Designing a minibinder for a DUF5615 family PIN-like protein

The starting design is a 64-residue minibinder with two helices facing its target, a DUF5615 family PIN-like protein from Actinomycetota.

Target sequence: MNFLVDECLSPTIAAVLRNAGHDAVHVSVLGMAGQSDDAVMAAARVRNCVVVSADTDFGELLARTNAPLPSVVLYRGREVAPTVLAELLLANLDQFDQALEHGAIVVILDDRIRVRALPLGTDREQG

Starting design: QSELEQDAIFLFNVLIVELRALARMLREGADPEDFRRQLRRAIETYRRFRRALREYIAERAAQQ

In silico complex, binder last:
């Protein structure tokens, strides 16, 4: 699976994902440090990447634009070491990998995951 | 399947990752303060997992 790791997260996450056999890059490798969330989302669409971020702005952008892609993994748990965050993603990937392939936002919380299909449309509040 | 089942599986996977991190810290001689912090995380995750599992089992029993 192709991942684009956002600026707010460590490049180490991309490295751990690559070591697990995924095609993962951090936005800094693409020379995109400091670019807008819109630019990151556009790059992810072109590259067929899932965006991995902790910034809620990506979810808000998907809701506002009603976009069907890219998929987003949004980490909203408590702060953990970058290797732990990547391992949490990998350990649970089989639960939502098909959703990510078809367009989804996946929110990883402290004690659960929540998956919503894209486009969000006139979406229900997600609890 | 059910949200309770999904929550329990998620917490179990989190616990496994946290236990593996503790094992790495022991092998590498991690700073004692980092080890204590990670241990506290694992203990809290276990408590949440136990609660989620108990709720799932109760849900299954109520459906029989």
């Amino acid at each position: 699976m192709n991942f684009l790791v956002d600026e707010c997260l460590s490049p180490t996450i991309a490295a751990v994902l690559r070591n697990a056999g995924h095609d993962a890059v951090h936005v800094s490798v693409l020379g995109m440090a400091g670019q807008s969330d819109d630019a990151v989302m556009a790059a992810a669409r072109v590259r067929n990447c899932v965006v991995v971020s902790a910034d809620t702005d990506f979810g808000e952008l998907l809701a506002r634009t009603n976009a069907p892609l890219p998929s987003v993994v949004l980490y909203r748990g408590r702060e953990v070491a970058p290797t732990v965050l990547a391992e949490l993603l990998l350990a649970n990937l089989d639960q939502f990998d098909q959703a990510l392939e078809h367009g989804a936002i996946v929110v990883i919380l402290d004690d659960r995951i929540r998956v919503r299909a894209l486009p969000l449309g006139t979406d229900r509040e997600q609890g | 399947q059910s949200e309770l089942e999904q929550d329990a599986i998620f917490l179990f996977n989190v616990l496994i990752v946290e236990l593996r991190a503790l094992a790495r810290m022991l092998r590498e001689g991690a700073d004692p303060e980092d080890f204590r912090r990670q241990l506290r995380r694992a203990i809290e995750t276990y408590r949440r997992f136990r609660r989620a599992l108990r709720e799932y089992i109760a849900e299954r029993a109520a459906q029989q």

On the binder's first helix, F10 sits among the target's N92, I108, D111, R112 and I113, while N13 hydrogen-bonds to the target's N92 and A91 backbone. Binder V14 and V17 lie against the target's L88, and binder E18 and R24 form salt bridges with the target's R78 and E87, respectively. The second helix holds its R41 and R48 near that same R78. All structures and outcomes here are computed, not measured. Each trial alters the working design, the best binder so far.

1. Would R to Y at position 41 be a step backward for this binder? No, a large predicted step forward. The arginine put positive charge beside the target's R78. Tyrosine keeps the hydrogen bond to the target's E79 backbone, adds one to R78 and rests against R78 and V80. Replacing repulsion with uncharged packing probably helps. Y41 enters the working design.

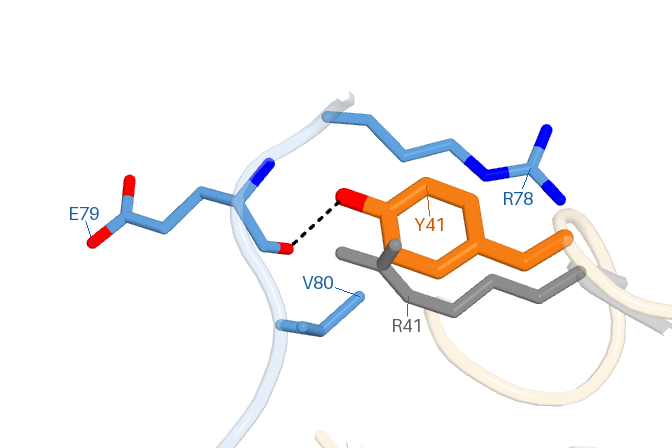
R to Y at position 41 beside target R78, E79 and V80, with the old side chain gray, the new one orange and target residues blue. These views use one predicted model apiece and draw its polar contacts as dashes; a bond that most other predictions lack is treated as absent in the text.

2. Is T to V at position 45 favourable or unfavourable for binding? Strongly unfavourable, by prediction. This second-helix threonine hydrogen-bonds to the target's R78. Valine is similar in size but lacks the hydroxyl and makes no lasting contact. Binder Y41 loses its hydrogen bonds too, suggesting that threonine helps organize this patch. T45 stays.

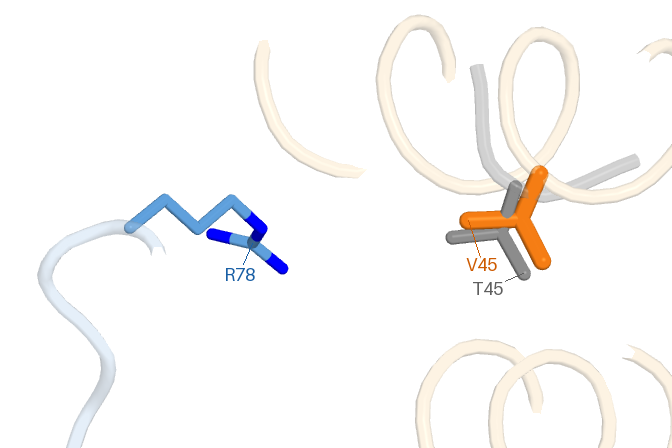
T to V at position 45, with target R78.

3. Are V to A at position 14, Y to R at 41 and R to S at 48 harmful or helpful to the complex? Very harmful, as modelled. Alanine only grazes the target's L88, and serine gives up a salt bridge to its D110. R41 now pairs with D110 but again crowds the target's R78 with positive charge. That repulsion is a plausible culprit, though the effects cannot be separated. None is kept.

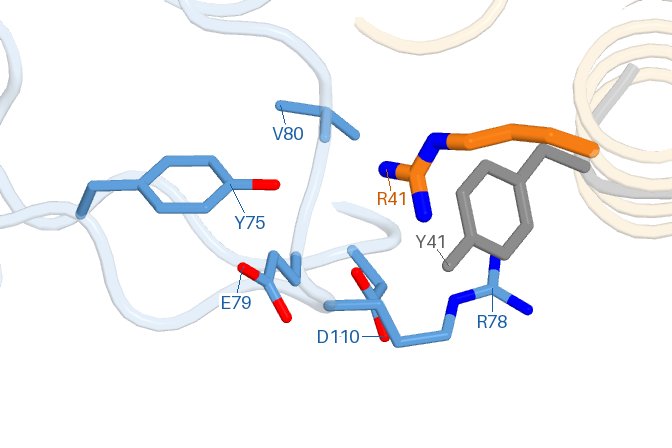
Y to R at position 41, with target Y75, R78, E79, V80 and D110.

4. Would E to A at position 55 set the binder back? No, the prediction is more like standing still. Neither side chain at this second-helix position makes steady contact with the target, so the charge seems dispensable. The working design is unchanged.

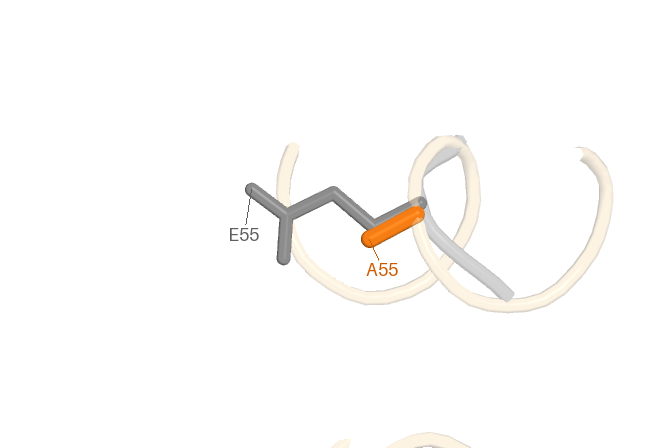
E to A at position 55, with no target residue near enough to draw.

5. Do V to A at position 17, Y to R at 41 and R to I at 50 favour binding? They are predicted to be very unfavourable, and the binder can no longer be placed reliably. Alanine shortens a side chain that lay against the target's E87 and L88, and arginine returns positive charge to position 41. Either could matter, whereas binder R50 had no steady contact to lose. The set is dropped.

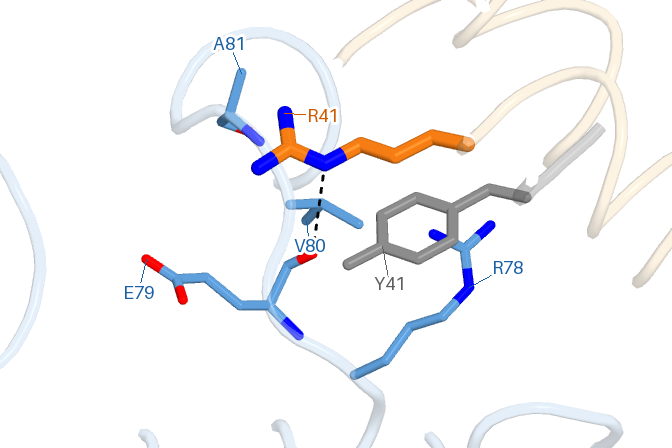
Y to R at position 41, with target R78, E79, V80 and A81.

6. Is A to Q at position 21 harmful or helpful? Neither; the computed effect is roughly neutral. On the first helix, alanine just reaches the target's V84, while the longer glutamine settles against it. The fuller contact brings no evident gain, and A21 stays.

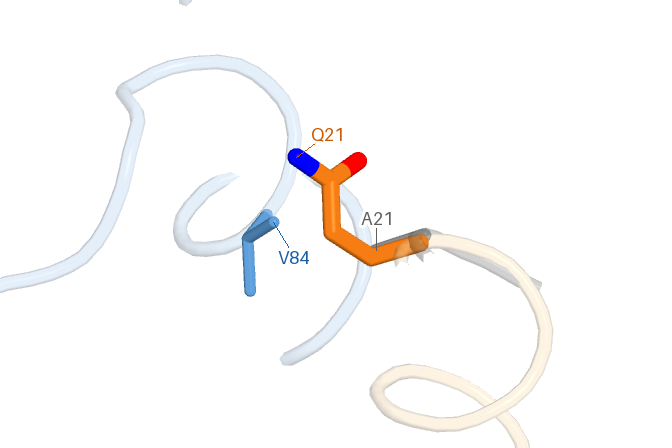
A to Q at position 21, with target V84.

7. Would Q to K at position 38, E to D at 44 and T to V at 45 be a step backward? Yes, predicted binding worsens sharply. These second-helix substitutions remove, in order, a light touch on the target's V84, another on its R78, and the hydrogen bond to R78. Binder Y41 also slips off the target's V80. Valine at 45 was costly alone and may be explanation enough. All are discarded.

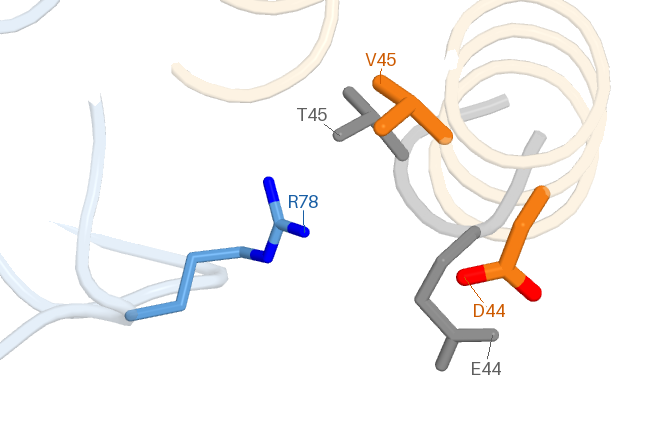
T to V at position 45 and E to D at 44, with target R78.

8. Is N to G at position 13 favourable or unfavourable? Highly unfavourable in the prediction, with no trustworthy bound arrangement. Glycine has no amide side chain to hydrogen-bond with the target's N92 and A91 backbone, and it tends to loosen helices. Either loss could contribute. N13 stays.

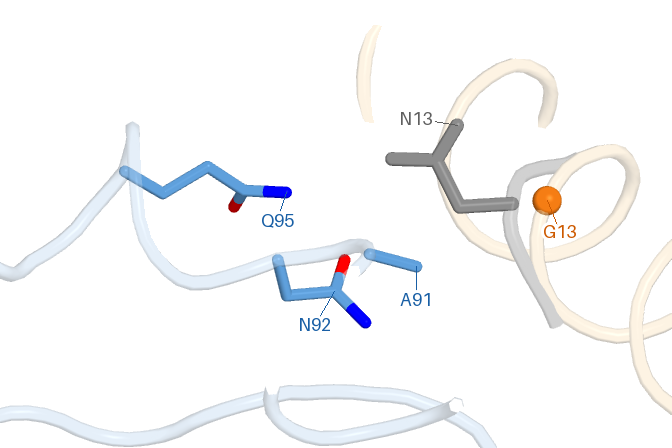
N to G at position 13, with target A91, N92 and Q95.

9. Does F to L at position 10 harm or help the complex? The modelled harm is large, and the binder's placement becomes uncertain. Phenylalanine's ring lies against the target's I108, I113 and their neighbours. Leucine is also hydrophobic, but probably lacks the broad, flat surface this site suits. It is not adopted.

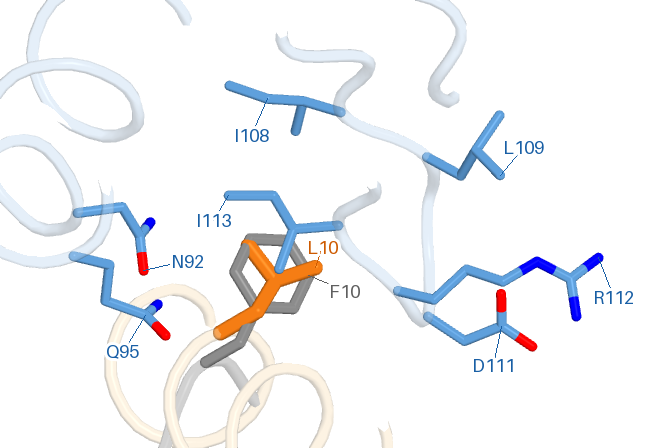
F to L at position 10, with target N92, Q95, I108, L109, D111, R112 and I113.

10. Would V in place of F at position 10 be a step backward? Yes, predicted binding falls steeply, again without a dependable bound structure. Valine is shorter still, presumably leaving the ring's space unfilled, and its branching suits helices poorly. F10 remains.

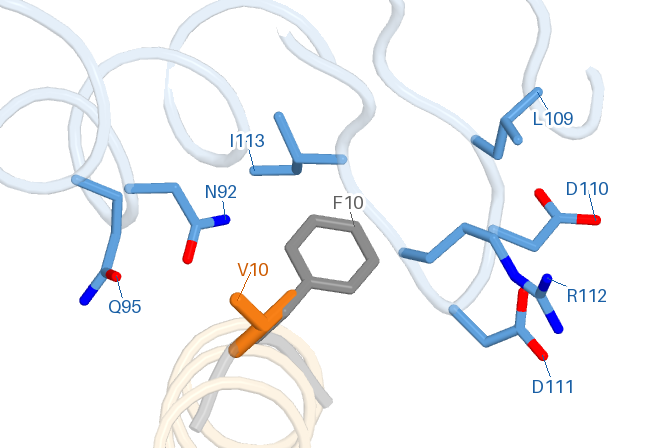
F to V at position 10, with target N92, Q95, L109, D110, D111, R112 and I113.

11. Is L to K at position 11 favourable or unfavourable? Unfavourable, by prediction. Leucine rests against the target's D111, and lysine hydrogen-bonds to that residue's backbone without forming a salt bridge. Meanwhile binder F10 loses touch with the target's I108, and binder D7 loses a salt bridge to its R112. These losses may outweigh the new bond. L11 stays.

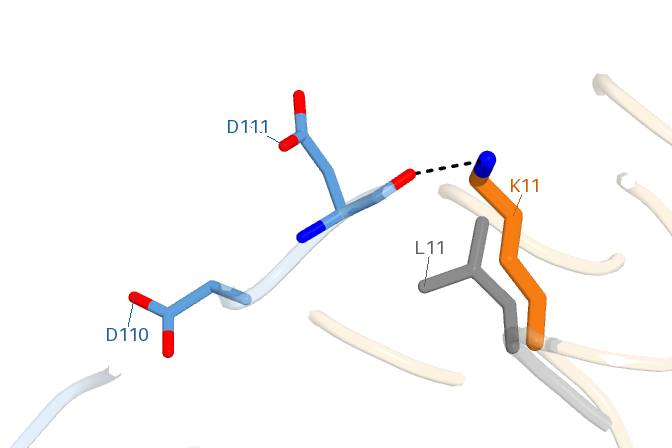
L to K at position 11, with target D110 and D111.

12. Is Y to L at position 41 harmful or helpful? Neither; it is predicted to be about neutral. Leucine still leans on the target's R78 but gives up the hydrogen bonds and the contact with its V80. This suggests that tyrosine's advantage over arginine lies mainly in being bulky without being positive. Y41 is retained.

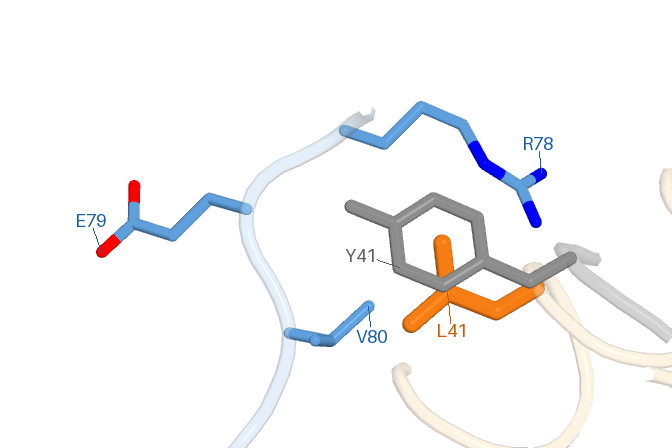
Y to L at position 41, with target R78, E79 and V80.

13. Would V to A at position 14, E to L at 18 and R to K at 48 be a step backward? No, a computed step forward. Alanine eases away from the target's L88, and leucine trades a salt bridge with its R78 for a faint touch on V84. Lysine, still near R78, exchanges arginine's salt bridge to the target's D110 for contact with D111. Binder F10 adds contact with D110, while Y41 loses its hydrogen bonds. The contacts do not readily explain the gain, and no single substitution can claim it. All three join the working design.

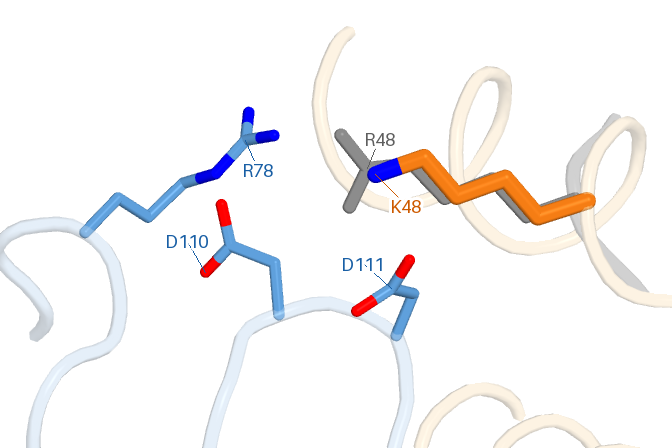
R to K at position 48, with target R78, D110 and D111.

14. Is F to W at position 10 favourable or unfavourable? Markedly unfavourable, as modelled. Tryptophan keeps most of phenylalanine's neighbours, reaches the target's L88 and hydrogen-bonds to the backbone of its L109 and D110. These added contacts do not account for the decline. Since smaller residues also fare badly, the site may fit phenylalanine's shape closely. F10 stays.

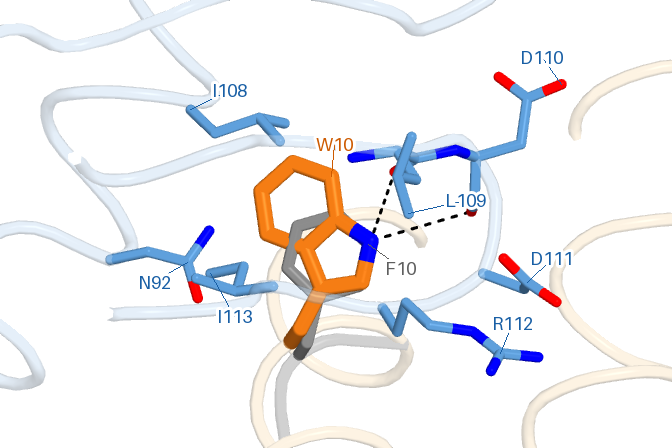
F to W at position 10, with target N92, I108, L109, D110, D111, R112 and I113.

15. Do I to T at position 9, R to E at 40 and R to M at 50 harm or help? Neither; the prediction hardly moves. On the first helix, isoleucine brushes the target's N92 and Q95, and threonine brushes only Q95. Binder positions 40 and 50 have no steady contact before or after, which may explain the tolerance for changed charges. The set is not kept.

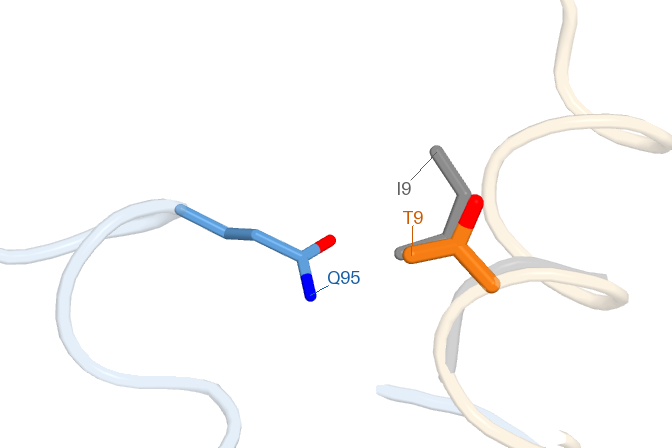
I to T at position 9, with target Q95.

16. Would I to T at position 9, A to Q at 21 and L to R at 26 be a step backward? No, predicted binding improves. Threonine skims the target's Q95, glutamine makes fuller contact with its V84, and arginine, like the leucine before it, stays clear of the target. T9 and Q21 each appeared in neutral trials, and R26 is untested alone, so the source of the gain is unclear. All three are carried forward.

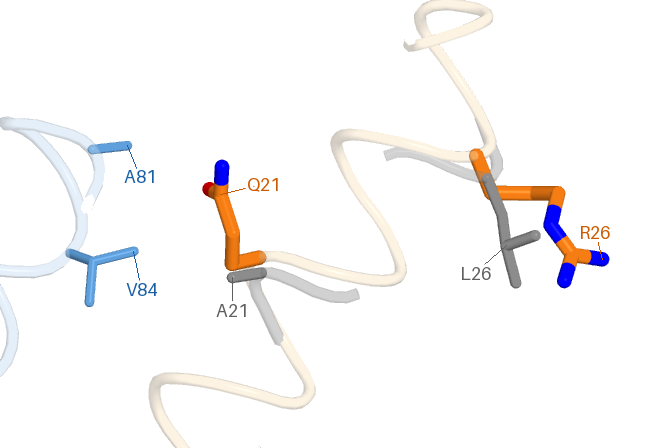
A to Q at position 21 and L to R at 26, with target A81 and V84.

17. Are D to K at position 7, V to N at 17 and Y to S at 41 favourable or unfavourable? Strongly unfavourable by prediction, leaving no credible placement. Lysine reverses a charge near the target's D111 and R112, asparagine puts a polar group where valine met its V84, E87 and L88, and serine removes the bulk against its R78 and V80. Any could contribute, and none is kept.

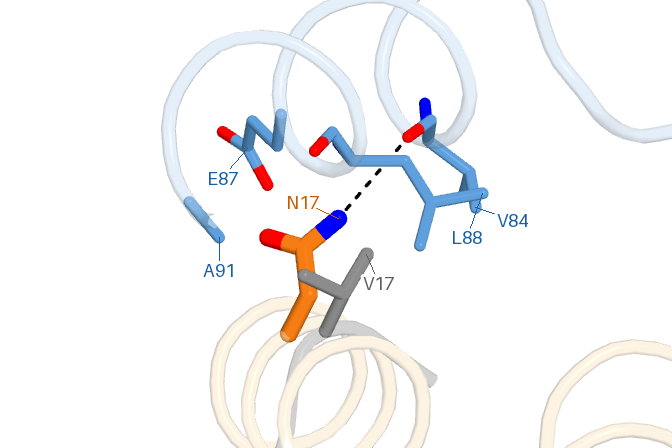
V to N at position 17, with target V84, E87, L88 and A91.

The best design comes from trial 16 and carries T9, A14, L18, Q21, R26, Y41 and K48. It is predicted to bind far better than the start, with a confidently modelled interface.

Final design: QSELEQDATFLFNALIVLLRQLARMRREGADPEDFRRQLRYAIETYRKFRRALREYIAERAAQQ

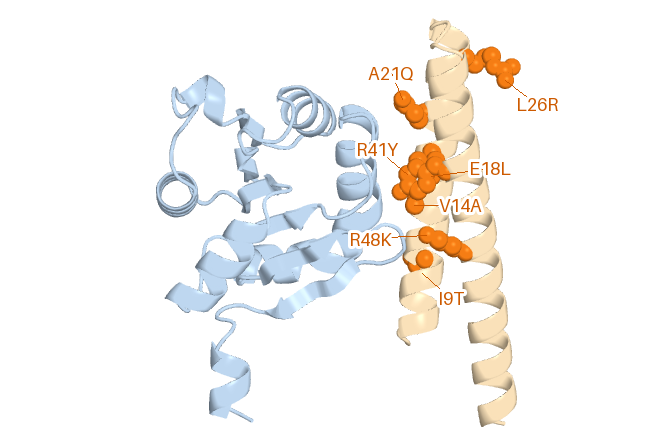
The final complex, with the target pale blue, the binder pale orange and side chains that differ from the start as orange spheres.

What does this target want from a binder? The predictions favour phenylalanine at position 10, against the target's I108 and I113, and an amide at 13 to hydrogen-bond with its A91 and N92. Beside the target's R78, they favour a bulky uncharged residue at 41, tyrosine or leucine, and threonine's hydroxyl at 45. Leucine at 11 is preferred to lysine. Valine at 17 appears to suit the target's V84 and L88, though it was changed only alongside other positions. In the final model, binder R24 and E44 form salt bridges with the target's E87 and R78, but neither was tested alone. The predictions argue against resizing F10, removing the polar groups at 13 or 45, and placing arginine at 41.